The target is an alpha-type protein kinase domain-containing protein.

Target sequence, possibly a single domain: MTDWTWEYNPSEAYVADGLAPGVVAEVERLATELTALGVDAAKVGRPFDREGGLREFDILGGRGFISFLSVPRHHCIYICNVTWYG

Starting nanobody, numbered sequentially along the chain: QVQLVESGGGLVQTGDSLRLSCAASGRTVSGAAMGWFRQAPGKERELVAAIFRSIRKSYYADFAKGRFTISRDNAKNMLYLRMSSLKPEDTAVYYCAAMRIRVRPKEPPKAYYWGQGTQVTVSS

Predicted complex (target, then binder):
């Protein structure tokens, strides 16, 4: 129930390498909040793809977004991509 | 360290309203997401409502939508839950909680600080 965690997918290096520390901090704060929602994290943001469970959520005041996946079977939020226009 | 102290619980009748308050202290609390959880006898603790910082909106469990309102006064470090149209199934201990602002990936899910709780009992 409240034992959800989060991780980068496929890895921290793949997703977060090269991002400014402030961007990484915002991504990780958002990921932390998504774990509090658990199953309901699937309702946050907007659909990224039509048939997957991948969601988008705006960051940096709209200057970027993350893609994430809520996987109840794993009790895990996966941060899969970070895009910013900066 | 973070301290959270709930108040405002009590015995009320079906249909009544009640406002719970949570006094928070600690520097990290001002930036943290905060919420209310409840636990009825023999049941697991469940999220009632939360105010997030990054997600930027209030969250309500389905049973709370339309009846409960969460609010936060950052200047006073207070979190509130206004509960209206109370039902016997709302009977529970209500806990104020604060998240850690940021948890590193794969770290254990001790992301919450908890108050001691305040009892709400709704008679039929």
């Amino acid at each position: 129930m409240t034992d959800w965690t989060w991780e980068y997918n496929p890895s921290e290096a793949y997703v977060a390498d090269g991002l400014a520390p402030g961007v990484v901090a915002e991504v990780e704060r958002l990921a932390t909040e998504l774990t509090a929602l658990g199953v309901d994290a699937a309702k946050v943001g907007r659909p990224f793809d039509r048939e997957g469970g991948l969601r988008e959520f705006d960051i940096l005041g709209g200057r970027g977004f993350i893609s994430f996946l809520s996987v109840p079977r794993h009790h895990c939020i996966y941060i899969c991509n970070v895009t910013w226009y900066g | 360290q973070v301290q959270l102290v709930e108040s405002g619980g009590g015995l009320v009748q079906t249909g009544d309203s009640l406002r719970l308050s949570c006094a928070a202290s600690g520097r990290t609390v001002s930036g943290a997401a905060m919420g209310w959880f409840r636990q009825a006898p023999g049941k697991e603790r469940e999220l009632v409502a939360a105010i997030f910082r990054s997600i930027r909106k209030s969250y309500y469990a389905d049973f709370a939508k339309g009846r409960f309102t969460i609010s936060r006064d950052n200047a006073k470090n207070m979190l509130y839950l206004r509960m209206s149209s109370l039902k016997p199934e709302d009977t529970a201990v209500y806990y104020c909680a604060a998240m850690r602002i940021r948890v590193r990936p794969k770290e254990p899910p001790k992301a919450y600080y908890w108050g001691q709780g305040t009892q709400v009992t709704v008679s039929s």

All structures and binding outcomes here are computational predictions, and none has been measured.

The first mutant, R53N/R104H, is far less likely to bind than the starting nanobody, by the model. Originally, the backbone of binder Arg53 in CDR2 hydrogen-bonds to target Glu33, while Arg104 in CDR3 forms salt bridges with target Glu12 and Glu28. Histidine, shorter and mostly uncharged, probably cannot replace those bridges, but the mutant has no reliable pose to check. The start remains the working design.

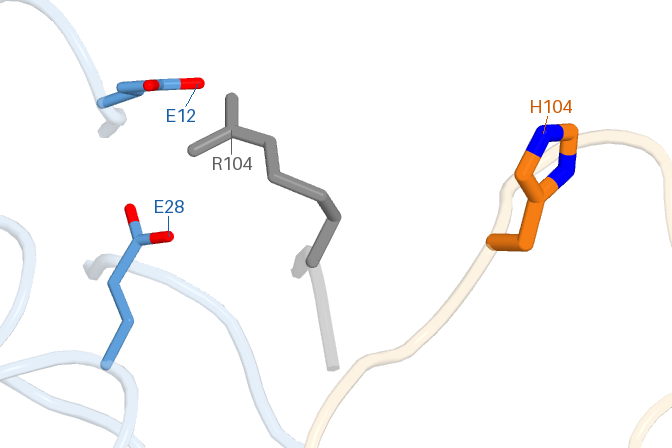
R104H overlaid on the earlier pose near target Glu12 and Glu28, with the old side chain gray, the new one orange and target residues blue. Each close-up shows one of several predicted models, with close polar atoms joined by dashes; the text goes by what most predictions agree on, which may be fewer bonds.

R53K/P109V is predicted to be beneficial. Binder Lys53 keeps the backbone hydrogen bond to target Glu33. In CDR3, Pro109 lies against target Asp3, whereas Val109 meets helical Thr32 and Thr35, whose methyl groups may suit a small nonpolar branch. Either mutation could contribute, and both enter the working design.

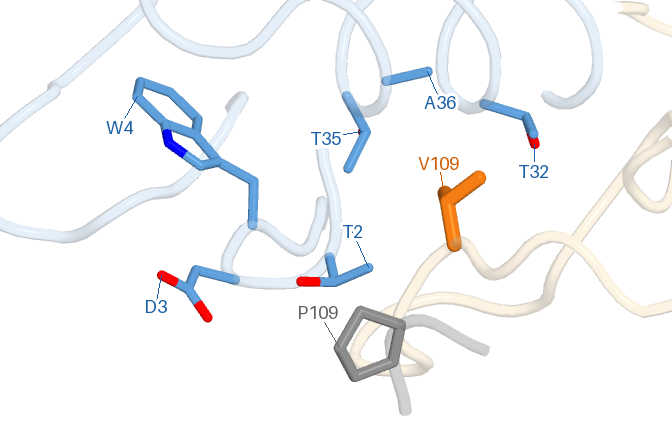
P109V with target Asp3, Thr32, Thr35 and their neighbors.

P105V/V109N is expected to be a weaker binder than the new working design. Binder Pro105 rests against the rings of target Trp6 and Tyr8, but valine only grazes Trp6. The polar Asn109 loses both threonine contacts, and the nanobody shifts. Neither mutation is kept.

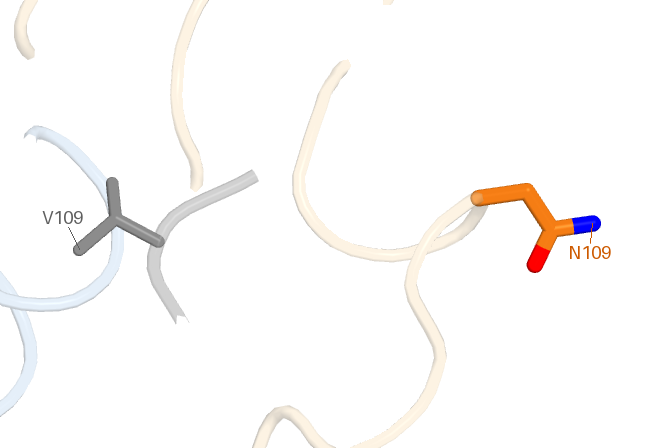
V109N, with the old binder overlaid on the new pose and no target residue near enough to draw.

The model makes F52Y/V103T much less likely to bind. Binder Phe52 normally covers target Glu33, Ala36 and Leu37, while Val103 touches target Thr32 and hydrogen-bonds through its backbone to Trp6 and Thr32. Each mutation introduces a hydroxyl that may be costly to bury, although the mutant cannot be placed with confidence.

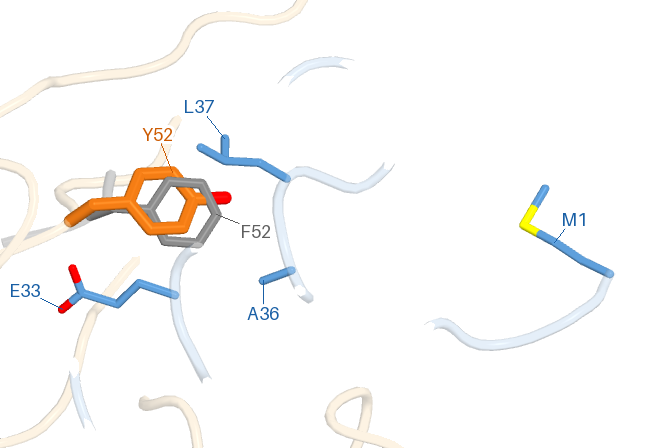
F52Y beside target Glu33, Ala36 and Leu37.

I55V/R102F is predicted to be strongly deleterious. Binder Ile55 fills a largely hydrophobic patch formed by target Leu30, Glu33, Leu34, Leu37, Val44 and Phe57. Valine keeps the backbone bond to Glu33 but packs only against Val44. Meanwhile, binder Phe102 leans on target Arg29, giving up arginine's contact with Ala25 and salt bridge to Glu28. Both losses plausibly matter.

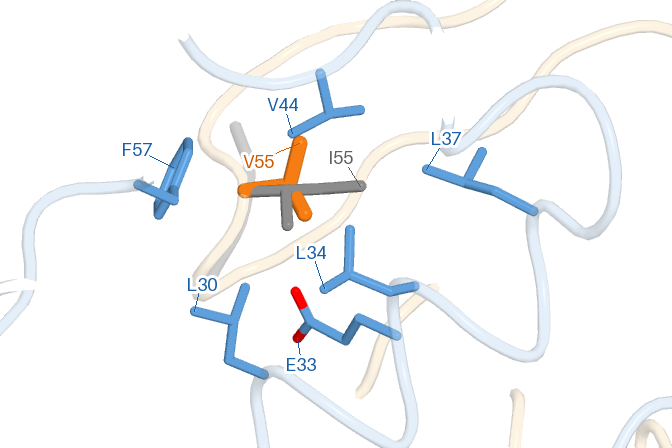
I55V among target Leu30, Glu33, Leu34, Leu37, Val44 and Phe57.

With F52Y/V103S, a much weaker binder is expected. No dependable pose emerges, but serine offers even less nonpolar surface than threonine to replace binder Val103 against target Thr32. Since both Tyr52 mutants also alter position 103, the tyrosine's own effect is unresolved.

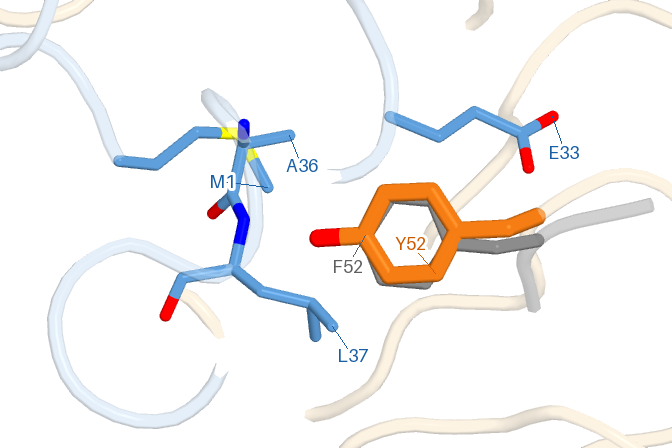
F52Y overlaid on the earlier pose, near target Glu33, Ala36 and Leu37.

V103L/V109I is far less likely to bind, by the model. Binder Leu103 only brushes target Trp6, losing valine's backbone bonds and its packing against Thr32. Binder Ile109 no longer holds target Thr32 and Thr35. Both side chains remain hydrophobic, which suggests that size and shape matter here too.

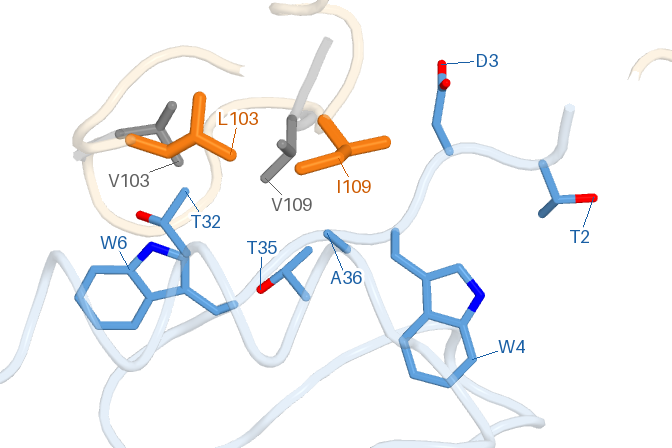
V103L and V109I with target residues including Trp6, Thr32 and Thr35.

For I55W/M99H, the prediction is strongly deleterious. Binder Trp55 reaches only Leu30 and Phe57 of the target patch and loses the backbone bond to Glu33, perhaps because its ring is too bulky. Binder His99 adds target Thr32 and Glu33 to methionine's contact with Ala36, but binder Phe52 loses Ala36. New contacts need not make up for those displaced.

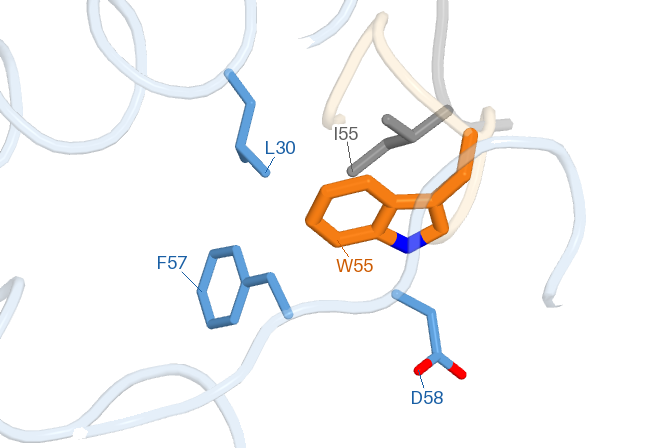
I55W near target Leu30, Phe57 and Asp58, with the old binder overlaid on the new pose.

I101R/K106R is expected to bind more weakly. Binder Ile101 lies against target Arg29, so an arginine there brings two positive charges together. Binder Arg106 keeps lysine's backbone pairing with target Trp6 and its packing against Glu7, and adds a salt bridge to Glu7. The repulsion may outweigh that gain, and the pair is discarded.

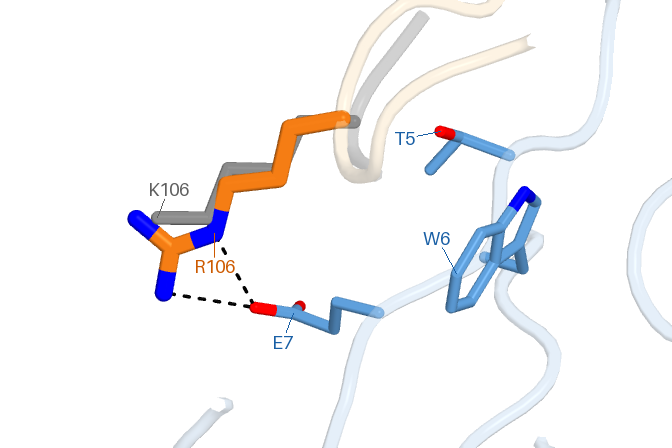
K106R alongside target Thr5, Trp6 and Glu7.

By the model, I101P/K106I is less likely to bind. Binder Pro101 retains target Arg29 and adds Glu28, but Ile106 loses lysine's hold on target Trp6 and Glu7. The pose moves, and binder Ile55 leaves part of its patch. Losing the strand pairing or stiffening CDR3 could be responsible.

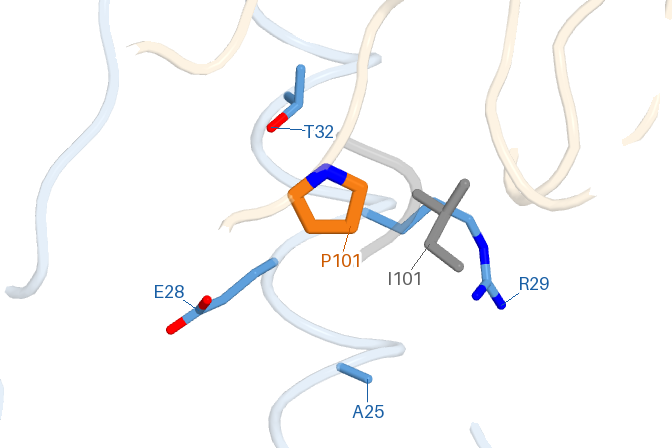
I101P near target Glu28 and Arg29, with the old binder overlaid on the new pose.

F52L/I101V is predicted to be deleterious. Binder Leu52 keeps target Leu37 but not Glu33 or Ala36, whereas Val101 still touches target Arg29. A new salt bridge from binder Asp62 to target Lys43 does not rescue the mutant. The reduced coverage of the helix at position 52 is a plausible cause.

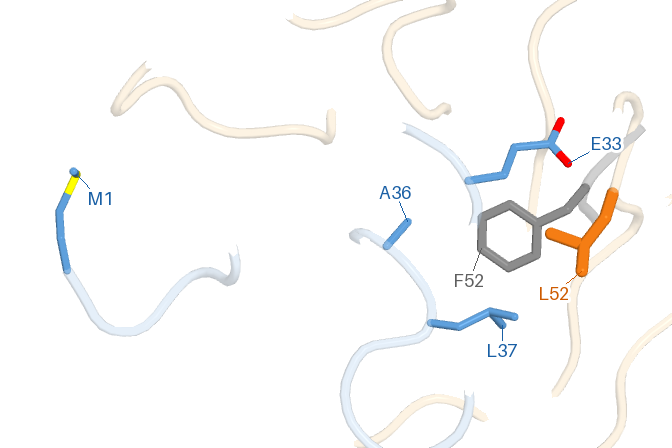
F52L with target Glu33, Ala36 and Leu37.

A far weaker binder is expected from F52A/V109N. Alanine removes the binder ring that spans target Glu33, Ala36 and Leu37, and asparagine puts a polar amide where valine meets target Thr32 and Thr35. The model finds no convincing pose, consistent with weakening two packing sites at once.

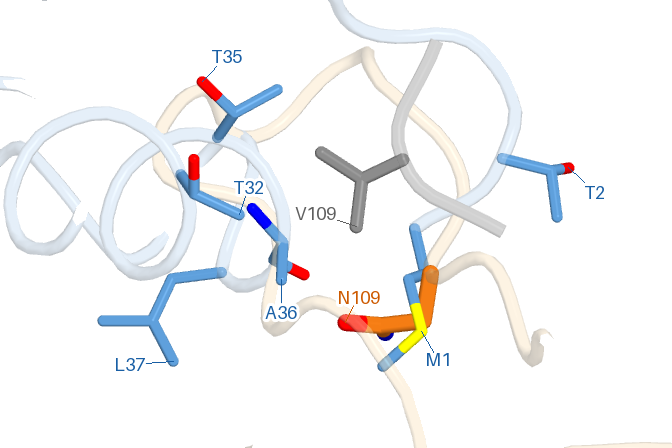
V109N overlaid on the earlier pose, near target Thr32, Thr35 and Ala36.

Y59V/R102Y lowers the modelled likelihood of binding. Binder Tyr59 contacts target Leu37 and Asp40, while Val59, in a shifted pose, meets Val44 and Phe57. Binder Tyr102 touches target Glu28 and Arg29, but offers Glu28 a hydrogen bond in place of a salt bridge. Binder Ile55 also loses its backbone bond to target Glu33, so the cost may extend beyond the mutated sites.

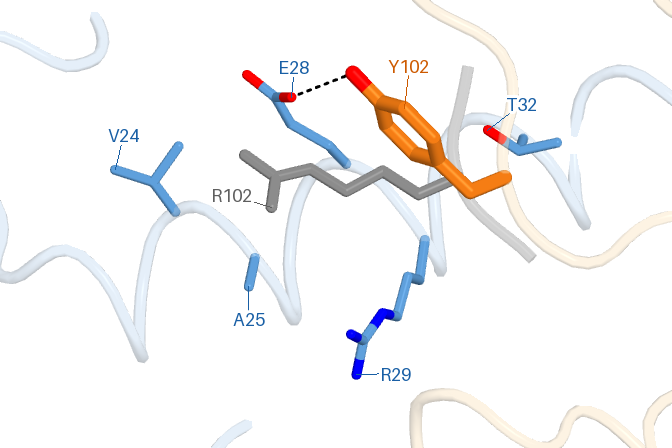
R102Y beside target Ala25, Glu28 and Arg29.

P105S/E107S is predicted to be highly deleterious. Binder Glu107 only skims target Thr5, whereas Pro105 sits against target Trp6 and Tyr8. Losing proline's packing and rigidity seems the likelier cause, though the mutations are not separated and the mutant's pose is uncertain.

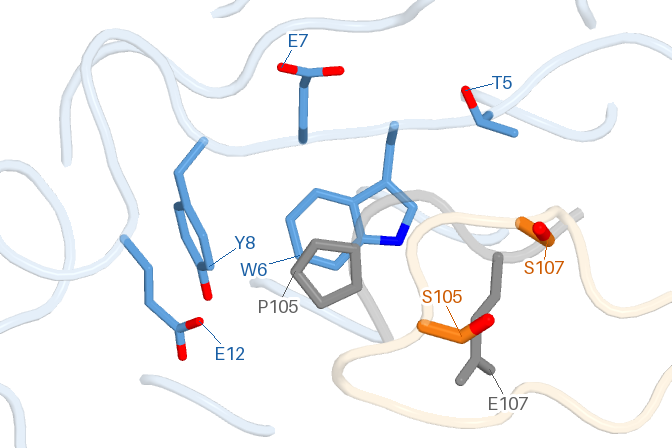
P105S and E107S overlaid on the earlier pose, along target Thr5, Trp6, Glu7 and Tyr8.

Y59S/V109I is expected to be a much weaker binder. Serine removes the binder ring next to target Leu37 and Asp40, and isoleucine may fit poorly against target Thr32 and Thr35. Without a trustworthy pose, the new contacts are unknown. The working design still carries only R53K/P109V.

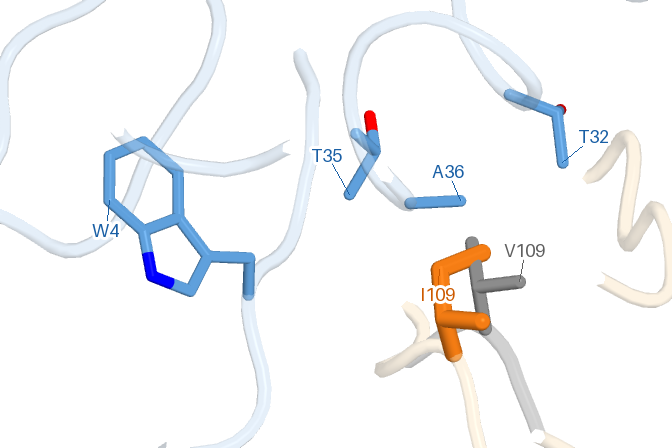
V109I with target Trp4, Thr32, Thr35 and Ala36.

A50P/K106R is more likely to bind, by the model. Binder Arg106 again preserves the backbone pairing with target Trp6 and adds a salt bridge to Glu7, this time without Arg101 facing target Arg29. Binder Ala50 has no lasting contact and Pro50 only grazes target Leu37, so any contribution from proline may come through the shape of CDR2. The salt bridge is an appealing explanation, but neither mutation is tested alone. Both join the working design.

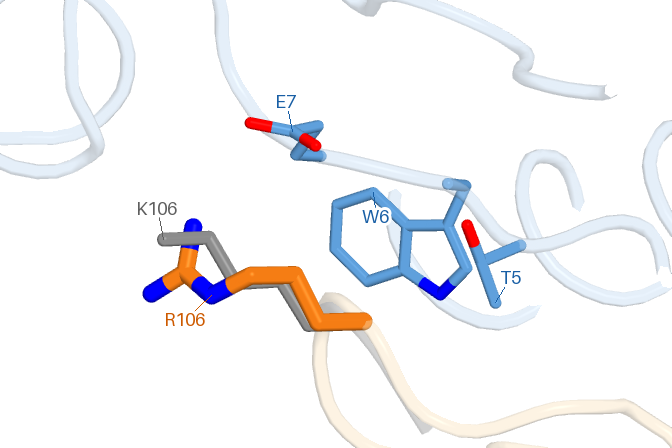
K106R next to target Thr5, Trp6 and Glu7.

F52S/I55V is predicted to be strongly deleterious against this updated design. It removes the binder's ring from target Glu33, Ala36 and Leu37 and trims the side chain that reaches target Leu30, Leu34, Val44 and Phe57. The mutant cannot be placed reliably, perhaps because too little hydrophobic surface remains, and it is dropped.

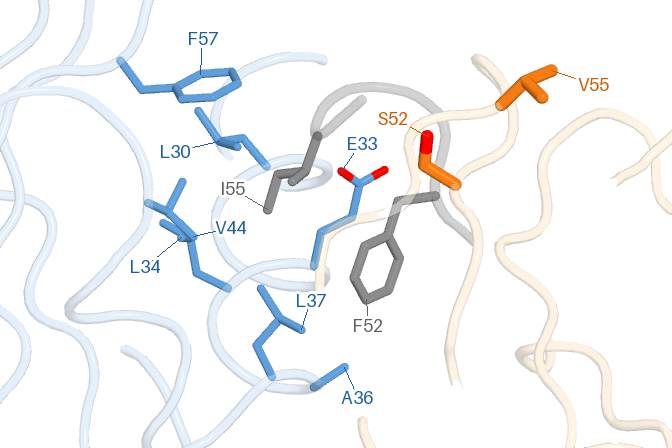
F52S and I55V overlaid on the earlier pose, among target Leu30, Glu33, Leu34, Ala36, Leu37, Val44 and Phe57.

The best design overall is A50P/R53K/K106R/P109V, which has a confidently modelled interface and is expected to be a far stronger binder than the start.

Its sequence is: QVQLVESGGGLVQTGDSLRLSCAASGRTVSGAAMGWFRQAPGKERELVAPIFKSIRKSYYADFAKGRFTISRDNAKNMLYLRMSSLKPEDTAVYYCAAMRIRVRPREPVKAYYWGQGTQVTVSS

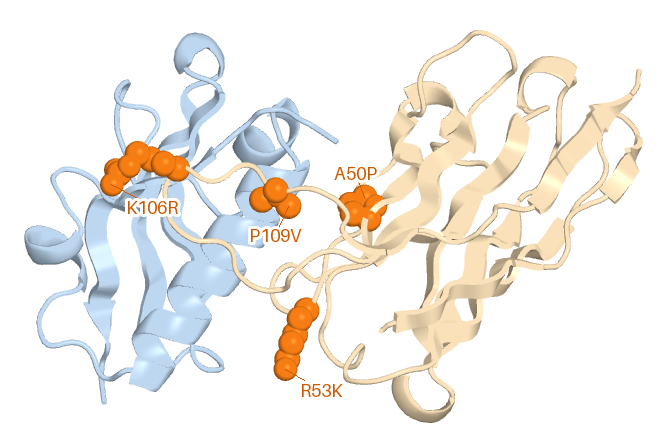
The whole final complex, with the target pale blue, the binder pale orange and side chains that differ from the start as orange spheres.

For this target, the predictions favor a binder that covers the helix around Glu33 with CDR2 and pairs with the strand around Trp6 through CDR3. In CDR2, they favor phenylalanine at 52, isoleucine at 55 for the hydrophobic patch and tyrosine at 59, with backbone hydrogen bonds from positions 53 to 55 to target Glu33. In CDR3, they favor compact valines at 103 and 109 against the target's helical threonines, proline at 105 against its aromatic rings, and arginines at 102 and 106 facing target Glu28 and Glu7, respectively.

They disfavor shrinking position 52 or 59, resizing 55, putting polar or larger side chains at 103 or 109, replacing Pro105, removing the charge at 102 or 106, and adding a positive charge at 101. Because every mutant changes two residues, these preferences for individual positions remain inferences.